The binder, an antibody Fv, covered a surface of inorganic pyrophosphatase where β-strands and loops lie alongside helices, presenting a mixture of acidic, basic and aromatic side chains. All structures were predicted, and the effect of each mutation on binding was computed rather than measured.

Target sequence: MPNYLELPVGAKSPEVVNAVIEIPYQGRMKFEYDKQLEVFKLDRNLYSPVHYPGDYGFLPSTLGDDGDPLDVLVLVDEPSFPGCLQEVRPIGLMEMIDGGEGDEKILAVGCANPRFFDITDYKQIHPHKLKEIVHFFSTYKDLEGKTVEIRGWRDVDYAHEVIQKSIAAYKAKKAK

Starting design: VH: QITLKESGPTLVKPTQTLTLTCTFSGFKHGIKRIFASWIRQPPGKALEWLASISWRDFKLYNPSLKSRLTVTKDTSKNQVVLTMTNMDPVDTATYYCARDITDYFDYWGQGTLVTVSS VL: DIQMTQSPSSLSTSVGDRVTITCRASQDISTYLAWYQQKPGKAPKLLIYDADDLQSGVASRFSGSGSGTDFTFTISSLQPEDVATYFCQQAYKNPLTFGQGTKLEIK

In silico complex, binder last:
């Protein structure tokens, strides 16, 4: 069976992409895909009494600067499950520093969710929801004695370019 | 500690090409993690955004000036370079480089006045 | 392009007074607005971002408010060092645009 990391990114990328969910909305259990074991494995429970503000996972067939796939947070009304494949529309990107290294998280909405049909950019999301997401990621490691720095949001055009570069980087690595 | 410094000519003749360099100092990772922007201010007038460049080499230009502007970077020198073609006396302004944090500008260079005249 | 209109164009008031400057956007920009201070011969300094968030290292007498199209910048008690020109800037849509400024003086 195909490795989840090698699933297609989607034929309409970057406007529509596949997201593989690792951690469901409202979850406190940090699941991660283990490529050697080919399973979703519990990395840890979060120490803080906070919950993921959306379905969280990665874009398959992408490669970031850190050697991992691009991360994605999908705005959802109900939690999914580890290994769920969702067809999503990127609407923006959150820039952050985690452990001294740059990190980027795609913000996306489900293609089939009528609540989001008219949403094309993160600036159309209620500002308080964006503040909740930033707060979660800036604080969720506090009781672990770790800090992260959120630099802010970038629009959908920038998110698309990051996705395209990450797809190209994946293809370049695979061709070697 | 953190400084941005614009350098380049202060006098340019009409139709010539202006090239300005912004050198970044005091950033932990150089410009590898920085969005940079160029903004100008004609004497006594409002600021005008010209161009931005990301650390991933993505470039954005003011649509009214796009055909005349090029922004590039040299990560090894911690420099961002603006080129503006076909200069005209109306382009006389102080030119600033700035760090761009999600379209807000939290660090600015001192600026360089560029005069366009015969 | 989104037009940013400031009022008043100039203002003269006394130390200790409350100062209010307004900025109007030509379309809804949500809360994506900044305020800058510029002293003569100097680069602008960011004071307020996201309409009401105070930049680090900026005195608490400065504040901002508003959303949509109408925004207000306030100095609660004017100090001598606050003599400057103040600009708003929208960060909602490219091209990024600035107000023409309000020159603040002391009587």
């Amino acid at each position: 069976m195909p490795n989840y990391l090698e699933l297609p990114v989607g034929a309409k990328s970057p406007e529509v992409v596949n997201a593989v969910i690792e951690i469901p909305y409202q979850g406190r259990m940090k699941f991660e895909y283990d490529k050697q074991l080919e399973v979703f494995k519990l990395d840890r429970n979060l120490y803080s009494p906070v919950h993921y503000p959306g379905d969280y996972g990665f874009l398959p067939s992408t490669l970031g600067d850190d050697g991992d796939p691009l991360d994605v947070l999908v705005l959802v009304d109900e939690p999914s499950f580890p290994g769920c494949l969702q067809e999503v529309r990127p609407i923006g990107l959150m820039e952050m520093i985690d452990g001294g290294e740059g990190d980027e998280k795609i913000l996306a909405v489900g293609c089939a969710n009528p609540r989001f049909f008219d949403i094309t950019d993160y600036k159309q999301i209620h500002p308080h929801k964006l503040k909740e997401i930033v707060h979660f990621f800036s604080t969720y490691k506090d009781l672990e004695g770790k800090t992260v720095e959120i630099r802010g949001w970038r629009d959908v055009d920038y998110a698309h370019e990051v996705i395209q570069k990450s797809i190209a980087a994946y293809k370049a690595k695979k061709a070697k | 500690q953190i400084t941005l410094k614009e350098s380049g000519p202060t006098l340019v003749k009409p139709t010539q090409t202006l090239t300005l360099t912004c050198t970044f100092s005091g950033f932990k990772h150089g410009i590898k993690r920085i969005f940079a922007s160029w903004i100008r201010q004609p004497p006594g007038k409002a600021l005008e955004w010209l161009a931005s460049i990301s650390w991933r080499d993505f470039k954005l230009y003011n649509p009214s000036l796009k055909s005349r502007l090029t922004v590039t970077k040299d990560t090894s020198k911690n420099q961002v370079v603006l080129t503006m073609t076909n200069m005209d006396p109306v382009d006389t302004a102080t030119y600033y480089c700035a760090r761009d944090i999600t379209d807000y500008f939290d660090y600015w260079g001192q600026g360089t006045l560029v005069t366009v005249s015969s | 392009d989104i037009q940013m209109t400031q009022s008043p164009s100039s203002l003269s008031t006394s130390v200790g007074d409350r100062v209010t400057i307004t900025c109007r956007a030509s379309q809804d920009i949500s809360t994506y607005l900044a305020w800058y201070q510029q002293k003569p011969g100097k680069a602008p300094k960011l004071l307020i971002y996201d309409a009401d968030d105070l930049q680090s290292g900026v005195a608490s007498r400065f504040s901002g408010s508003g959303s949509g199209t109408d925004f207000t910048f306030t100095i609660s008690s004017l100090q001598p060092e606050d003599v400057a020109t103040y600009f708003c800037q929208q960060a909602y849509k490219n091209p990024l645009t600035f107000g023409q400024g309000t020159k603040l003086e002391i009587k």

Binder residues carry the prefix HC (heavy chain) or LC (light chain), and residues without a prefix belong to the target. Numbering is sequential along each chain and follows no antibody scheme. Each variant was built on and compared with the baseline, meaning the best design up to that point.

HC R56Y, in CDR-H2, left predicted binding about the same. The arginine had formed salt bridges with D65 and E104 and a backbone hydrogen bond to K165, whereas the tyrosine lay against the helix residues Y158 and V162. The new packing may have offset the lost polar contacts. The starting design remained the baseline.

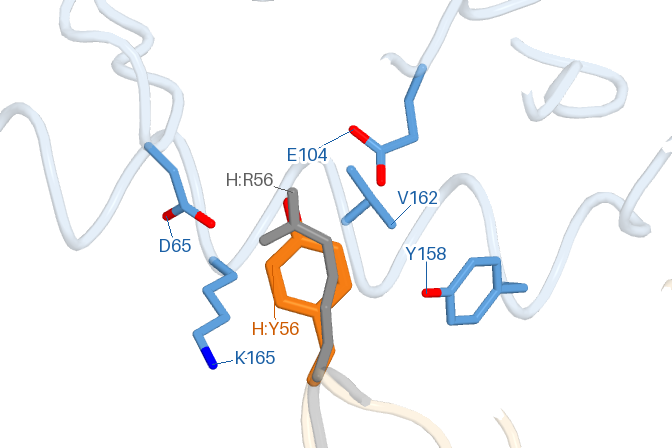
HC R56Y, with the old side chain in gray, the new one in orange, and target residues D65, E104, Y158, V162 and K165 in blue. These views use one predicted model apiece and draw its polar contacts as dashes; the text follows the consensus of the predictions, so the two can differ.

HC L60Y, also in CDR-H2, made predicted binding much stronger. The leucine had made no consistent contact, but the tyrosine rested against D155 and hydrogen-bonded to it, probably owing to its greater reach and its hydroxyl. Elsewhere, HC R56 met Y158, LC D53 formed a salt bridge with K131, and HC T102 exchanged contact with G152 for a hydrogen bond to the W153 backbone. Part of the gain may therefore have come from better seating of the whole Fv. This variant became the baseline.

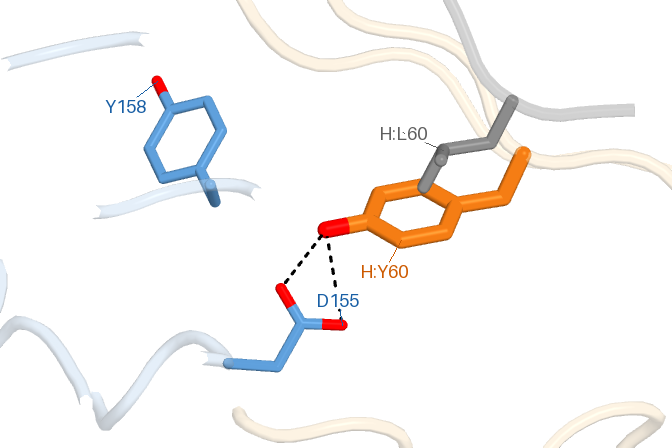
HC L60Y beside target residues D155 and Y158.

With HC W55R, in the same loop, the design was far less likely to bind, by the model. The tryptophan had hydrogen-bonded to the strand residue E95. The arginine could not be placed reliably, so no specific new contact explained the loss, although nearby acidic residues were apparently not enough to favor a flexible cation over the indole ring. The tryptophan was retained.

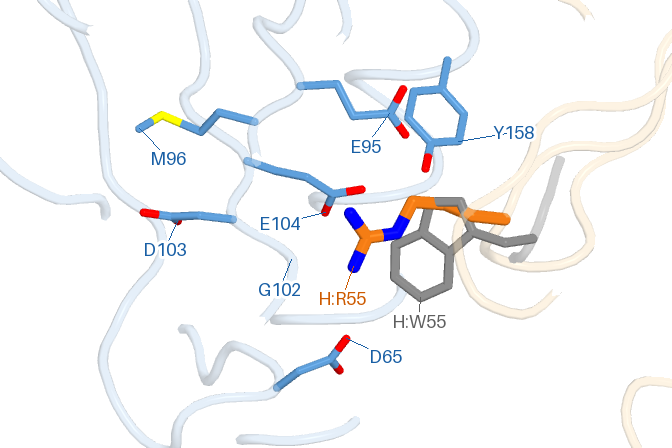
HC W55R among target residues including D65, E95, M96, E104 and Y158.

LC D53Y, in CDR-L2, had essentially no predicted effect and was not adopted. A salt bridge with K131 gave way to contact between the ring and the same lysine, suggesting that either interaction served about equally well.

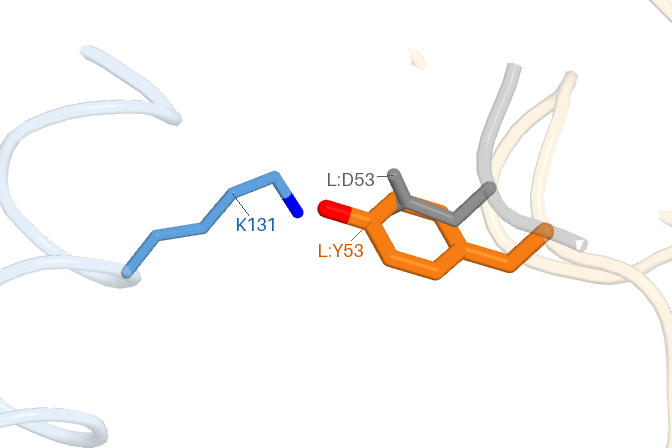
LC D53Y next to target residue K131.

HC I101V, in CDR-H3, was expected to leave affinity largely unchanged. The isoleucine had leaned on R151, while the valine, one carbon smaller, only grazed R151 and R154. Close packing at this position seemed to contribute little. The baseline kept its isoleucine.

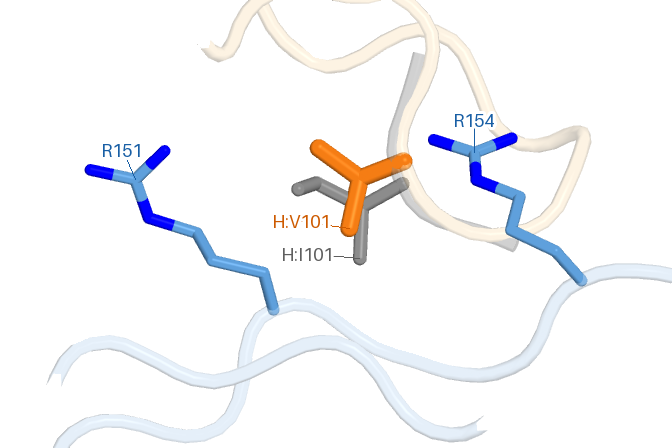
HC I101V with target residues R151 and R154.

HC F35Q in CDR-H1, combined with LC S30L in CDR-L1, was expected to reduce affinity sharply. The phenylalanine had fitted against E95, R154 and Y158, but the glutamine engaged only R154, to which it hydrogen-bonded. HC D100 lost both its salt bridge and its backbone hydrogen bond to R154, and HC R56 lost its bond to K165. LC residue 30 merely brushed the target before and after. These contacts pointed toward disruption around R154, although the two mutations were not tested separately. Neither was kept.

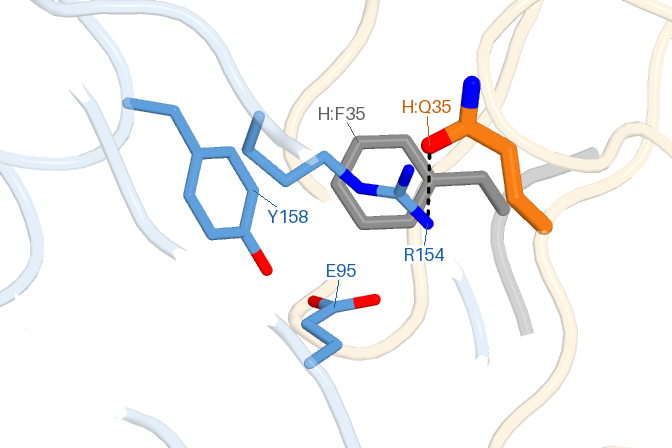
HC F35Q with target residues E95, R154 and Y158.

For HC Y60R together with HC T102V, the predicted effect was strongly negative. The arginine replaced the tyrosine's contacts to D155 with a salt bridge. In CDR-H3, the valine sat against G152 and W153 but lacked the hydroxyl through which threonine had bonded to the W153 backbone. The backbone hydrogen bond from HC D100 to R154 also disappeared, as did contact between HC R56 and Y158. Poorer bonding along the target strand, removal of the aromatic ring, or both could have been responsible. The baseline was unchanged.

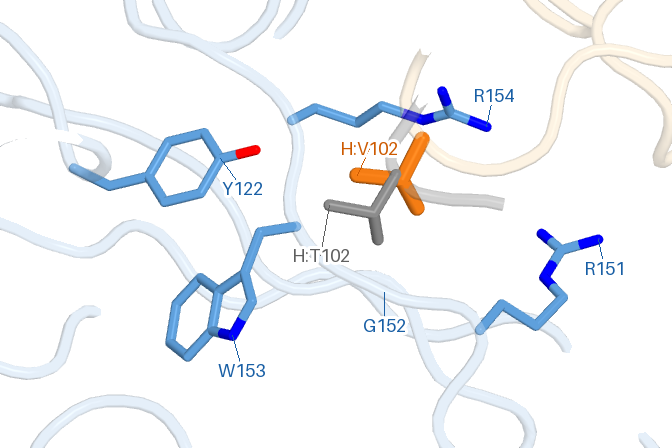
HC T102V near target residues Y122, R151, G152, W153 and R154.

LC D52R, a charge reversal in CDR-L2, was neutral for predicted binding. The aspartate had paired with K131, and the arginine found no lasting partner. That salt bridge appeared dispensable, perhaps because LC D53 could pair with the same lysine. The mutation was not carried forward.

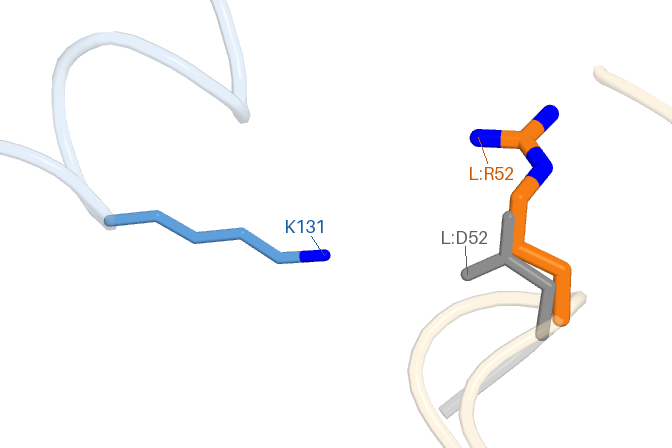
LC D52R and target residue K131.

HC T102S was expected to enhance affinity. Serine preserved the hydrogen bond to the W153 backbone while giving up threonine's packing against that residue. CDR-H2 also adjusted: HC S54 gained a hydrogen bond to Y158, and HC W55 traded its hydrogen bond to E95 for packing against E95 and M96, while HC R56 and HC F58 lost contact with Y158 and D157, respectively. Removing the methyl group while keeping the hydroxyl may have allowed a more comfortable fit against the strand. This variant became the baseline.

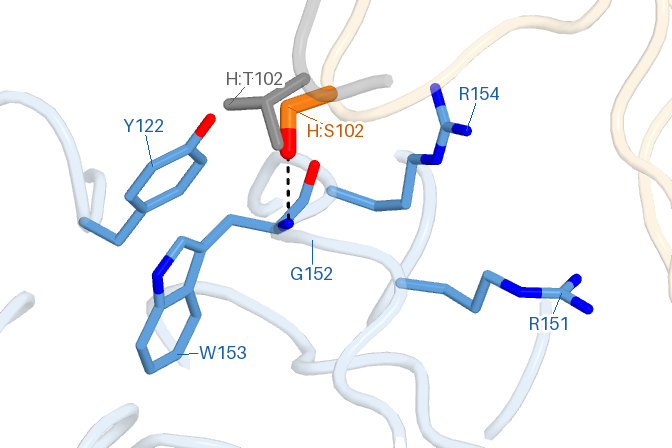
HC T102S near target residues Y122, R151, G152, W153 and R154.

A variant carrying HC R33Y and HC R56Y was predicted to be a stronger binder. In CDR-H1, HC Y33 kept the arginine's contacts with I97 and G102 and its backbone hydrogen bond to R151, and added contact with E101 and a hydrogen bond to the G102 backbone. HC Y56 gave up the salt bridges to D65 and E104 and the backbone bond to K165, instead hydrogen-bonding to E104 and lying against E104, V162 and K165. HC H29 reached I97 as HC W55 withdrew from I97, G102 and E104.

Tyrosine's ability to pack and donate a hydrogen bond plausibly suited this acidic loop. HC R56Y alone had been neutral, but on an earlier baseline, so the gain could not be assigned to either mutation. Both entered the baseline.

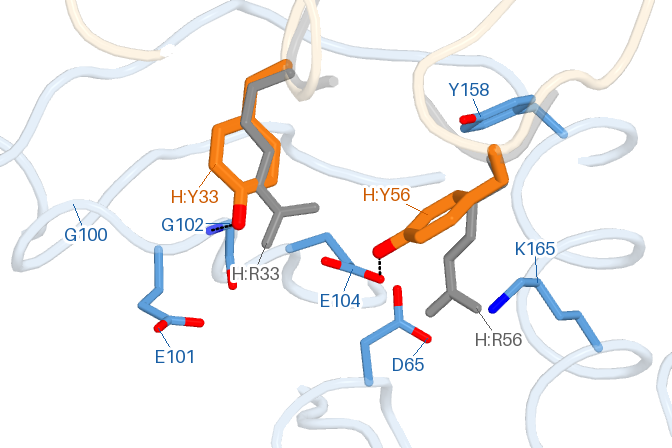
HC R33Y and HC R56Y with target residues including D65, E101, G102, E104 and K165.

HC F58Q, in CDR-H2, weakened predicted binding. The phenylalanine had spanned Y158, E161, V162 and K165 along one face of a helix, whereas the glutamine reached only E161. A broad nonpolar ring seemed better suited to covering that face, and it was retained.

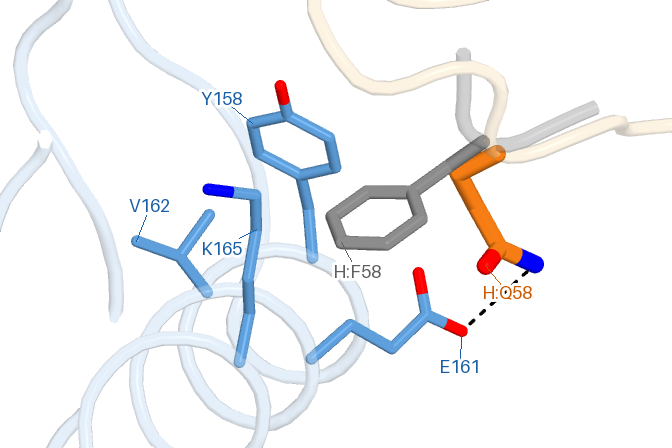
HC F58Q beside target residues Y158, E161, V162 and K165.

The predicted effect of HC W55Y was negative. Tryptophan had nestled against E95, M96 and R151, while tyrosine made only glancing contact with E95, G102, E104 and Y158. Taken with the arginine variant, this suggested that the site favored the size and shape of the indole, which a smaller aromatic ring could not supply. The mutation was discarded.

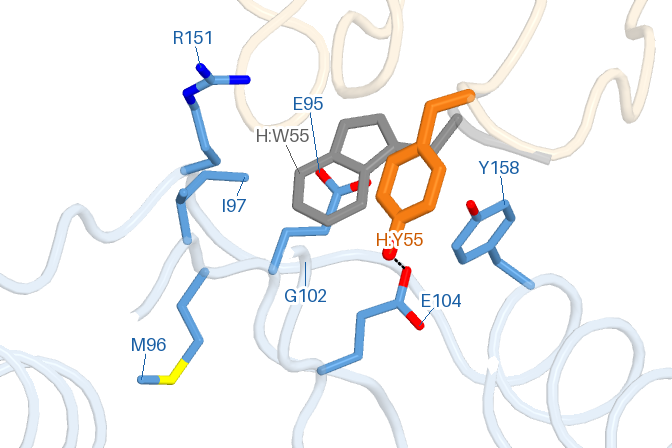
HC W55Y among target residues including E95, M96, G102, E104, R151 and Y158.

HC Y33M left the design about as likely to bind, by the model. Methionine maintained contact with I97 and E101 and the backbone hydrogen bond to R151, but lost the interactions with G102. The tyrosine's hydrogen bond to that loop therefore appeared unnecessary. Tyrosine stayed in the baseline.

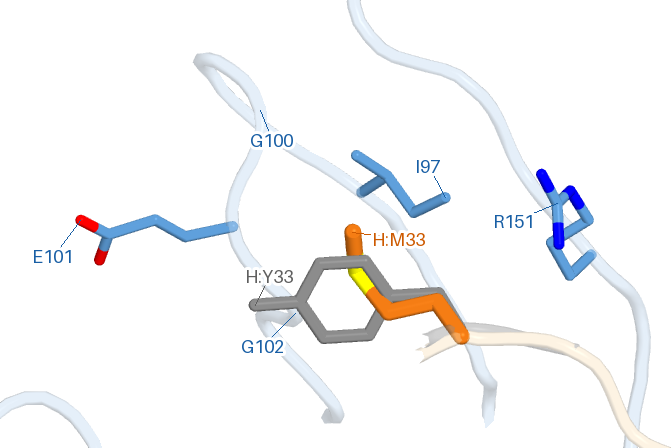
HC Y33M with target residues I97, G100, E101, G102 and R151.

HC F35H produced no appreciable change in expected affinity and was not adopted. Histidine preserved the ring contacts with R154 and Y158 and added packing and a hydrogen bond to E95, while HC W55 lost touch with M96. A flat ring, whether polar or not, seemed sufficient here.

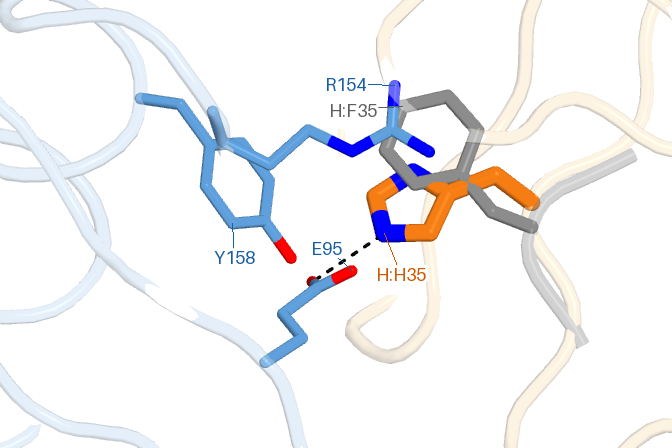
HC F35H with target residues E95, R154 and Y158.

The best design carried HC R33Y, HC R56Y, HC L60Y and HC T102S. Its predicted binding was much stronger than that of the starting design, and its interface was modelled with confidence.

Final design: VH: QITLKESGPTLVKPTQTLTLTCTFSGFKHGIKYIFASWIRQPPGKALEWLASISWYDFKYYNPSLKSRLTVTKDTSKNQVVLTMTNMDPVDTATYYCARDISDYFDYWGQGTLVTVSS VL: DIQMTQSPSSLSTSVGDRVTITCRASQDISTYLAWYQQKPGKAPKLLIYDADDLQSGVASRFSGSGSGTDFTFTISSLQPEDVATYFCQQAYKNPLTFGQGTKLEIK

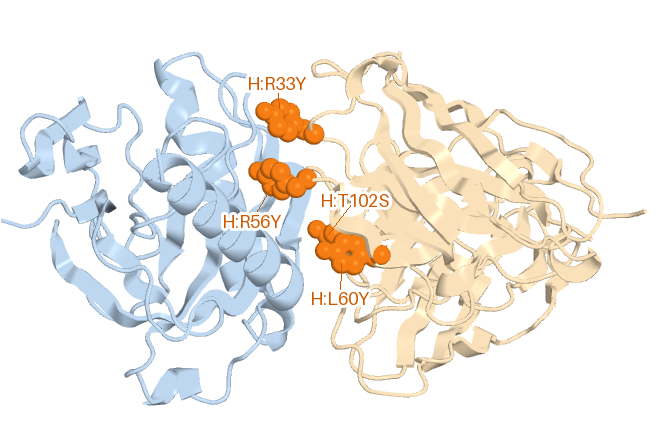
The whole final complex, with the target in pale blue, the binder in pale orange, and side chains that differ from the start as orange spheres.

Overall, the predictions favored aromatic coverage by the heavy chain combined with polar bonding along the target strand from R151 to R154. In CDR-H2 they preferred tryptophan at HC 55, against E95, M96 and R151, and phenylalanine at HC 58, across the helix from Y158 to K165. Tyrosine at HC 60 gave the largest predicted gain from a single mutation, although its partners shifted from D155 to Y158 and E161 in the final model. Tyrosines at HC 33 and HC 56 were favored as a pair over arginines, with methionine an equal substitute at HC 33, and HC 35 accepted either phenylalanine or histidine.

Along the strand, the favored arrangement placed a small hydroxyl side chain at HC 102 against the W153 backbone and paired HC D100 and HC D103 with R154. The light chain held K123 through LC Y32 and the backbones of LC A91 and LC Y92, none of which was varied, while the substitutions tried at LC 52, LC 53 and HC 101 mattered little. The predictions disfavored arginine or tyrosine at HC 55, glutamine at HC 58, and both double variants that removed a ring and disturbed bonding to the strand, even though each offered a new hydrogen bond or salt bridge in exchange.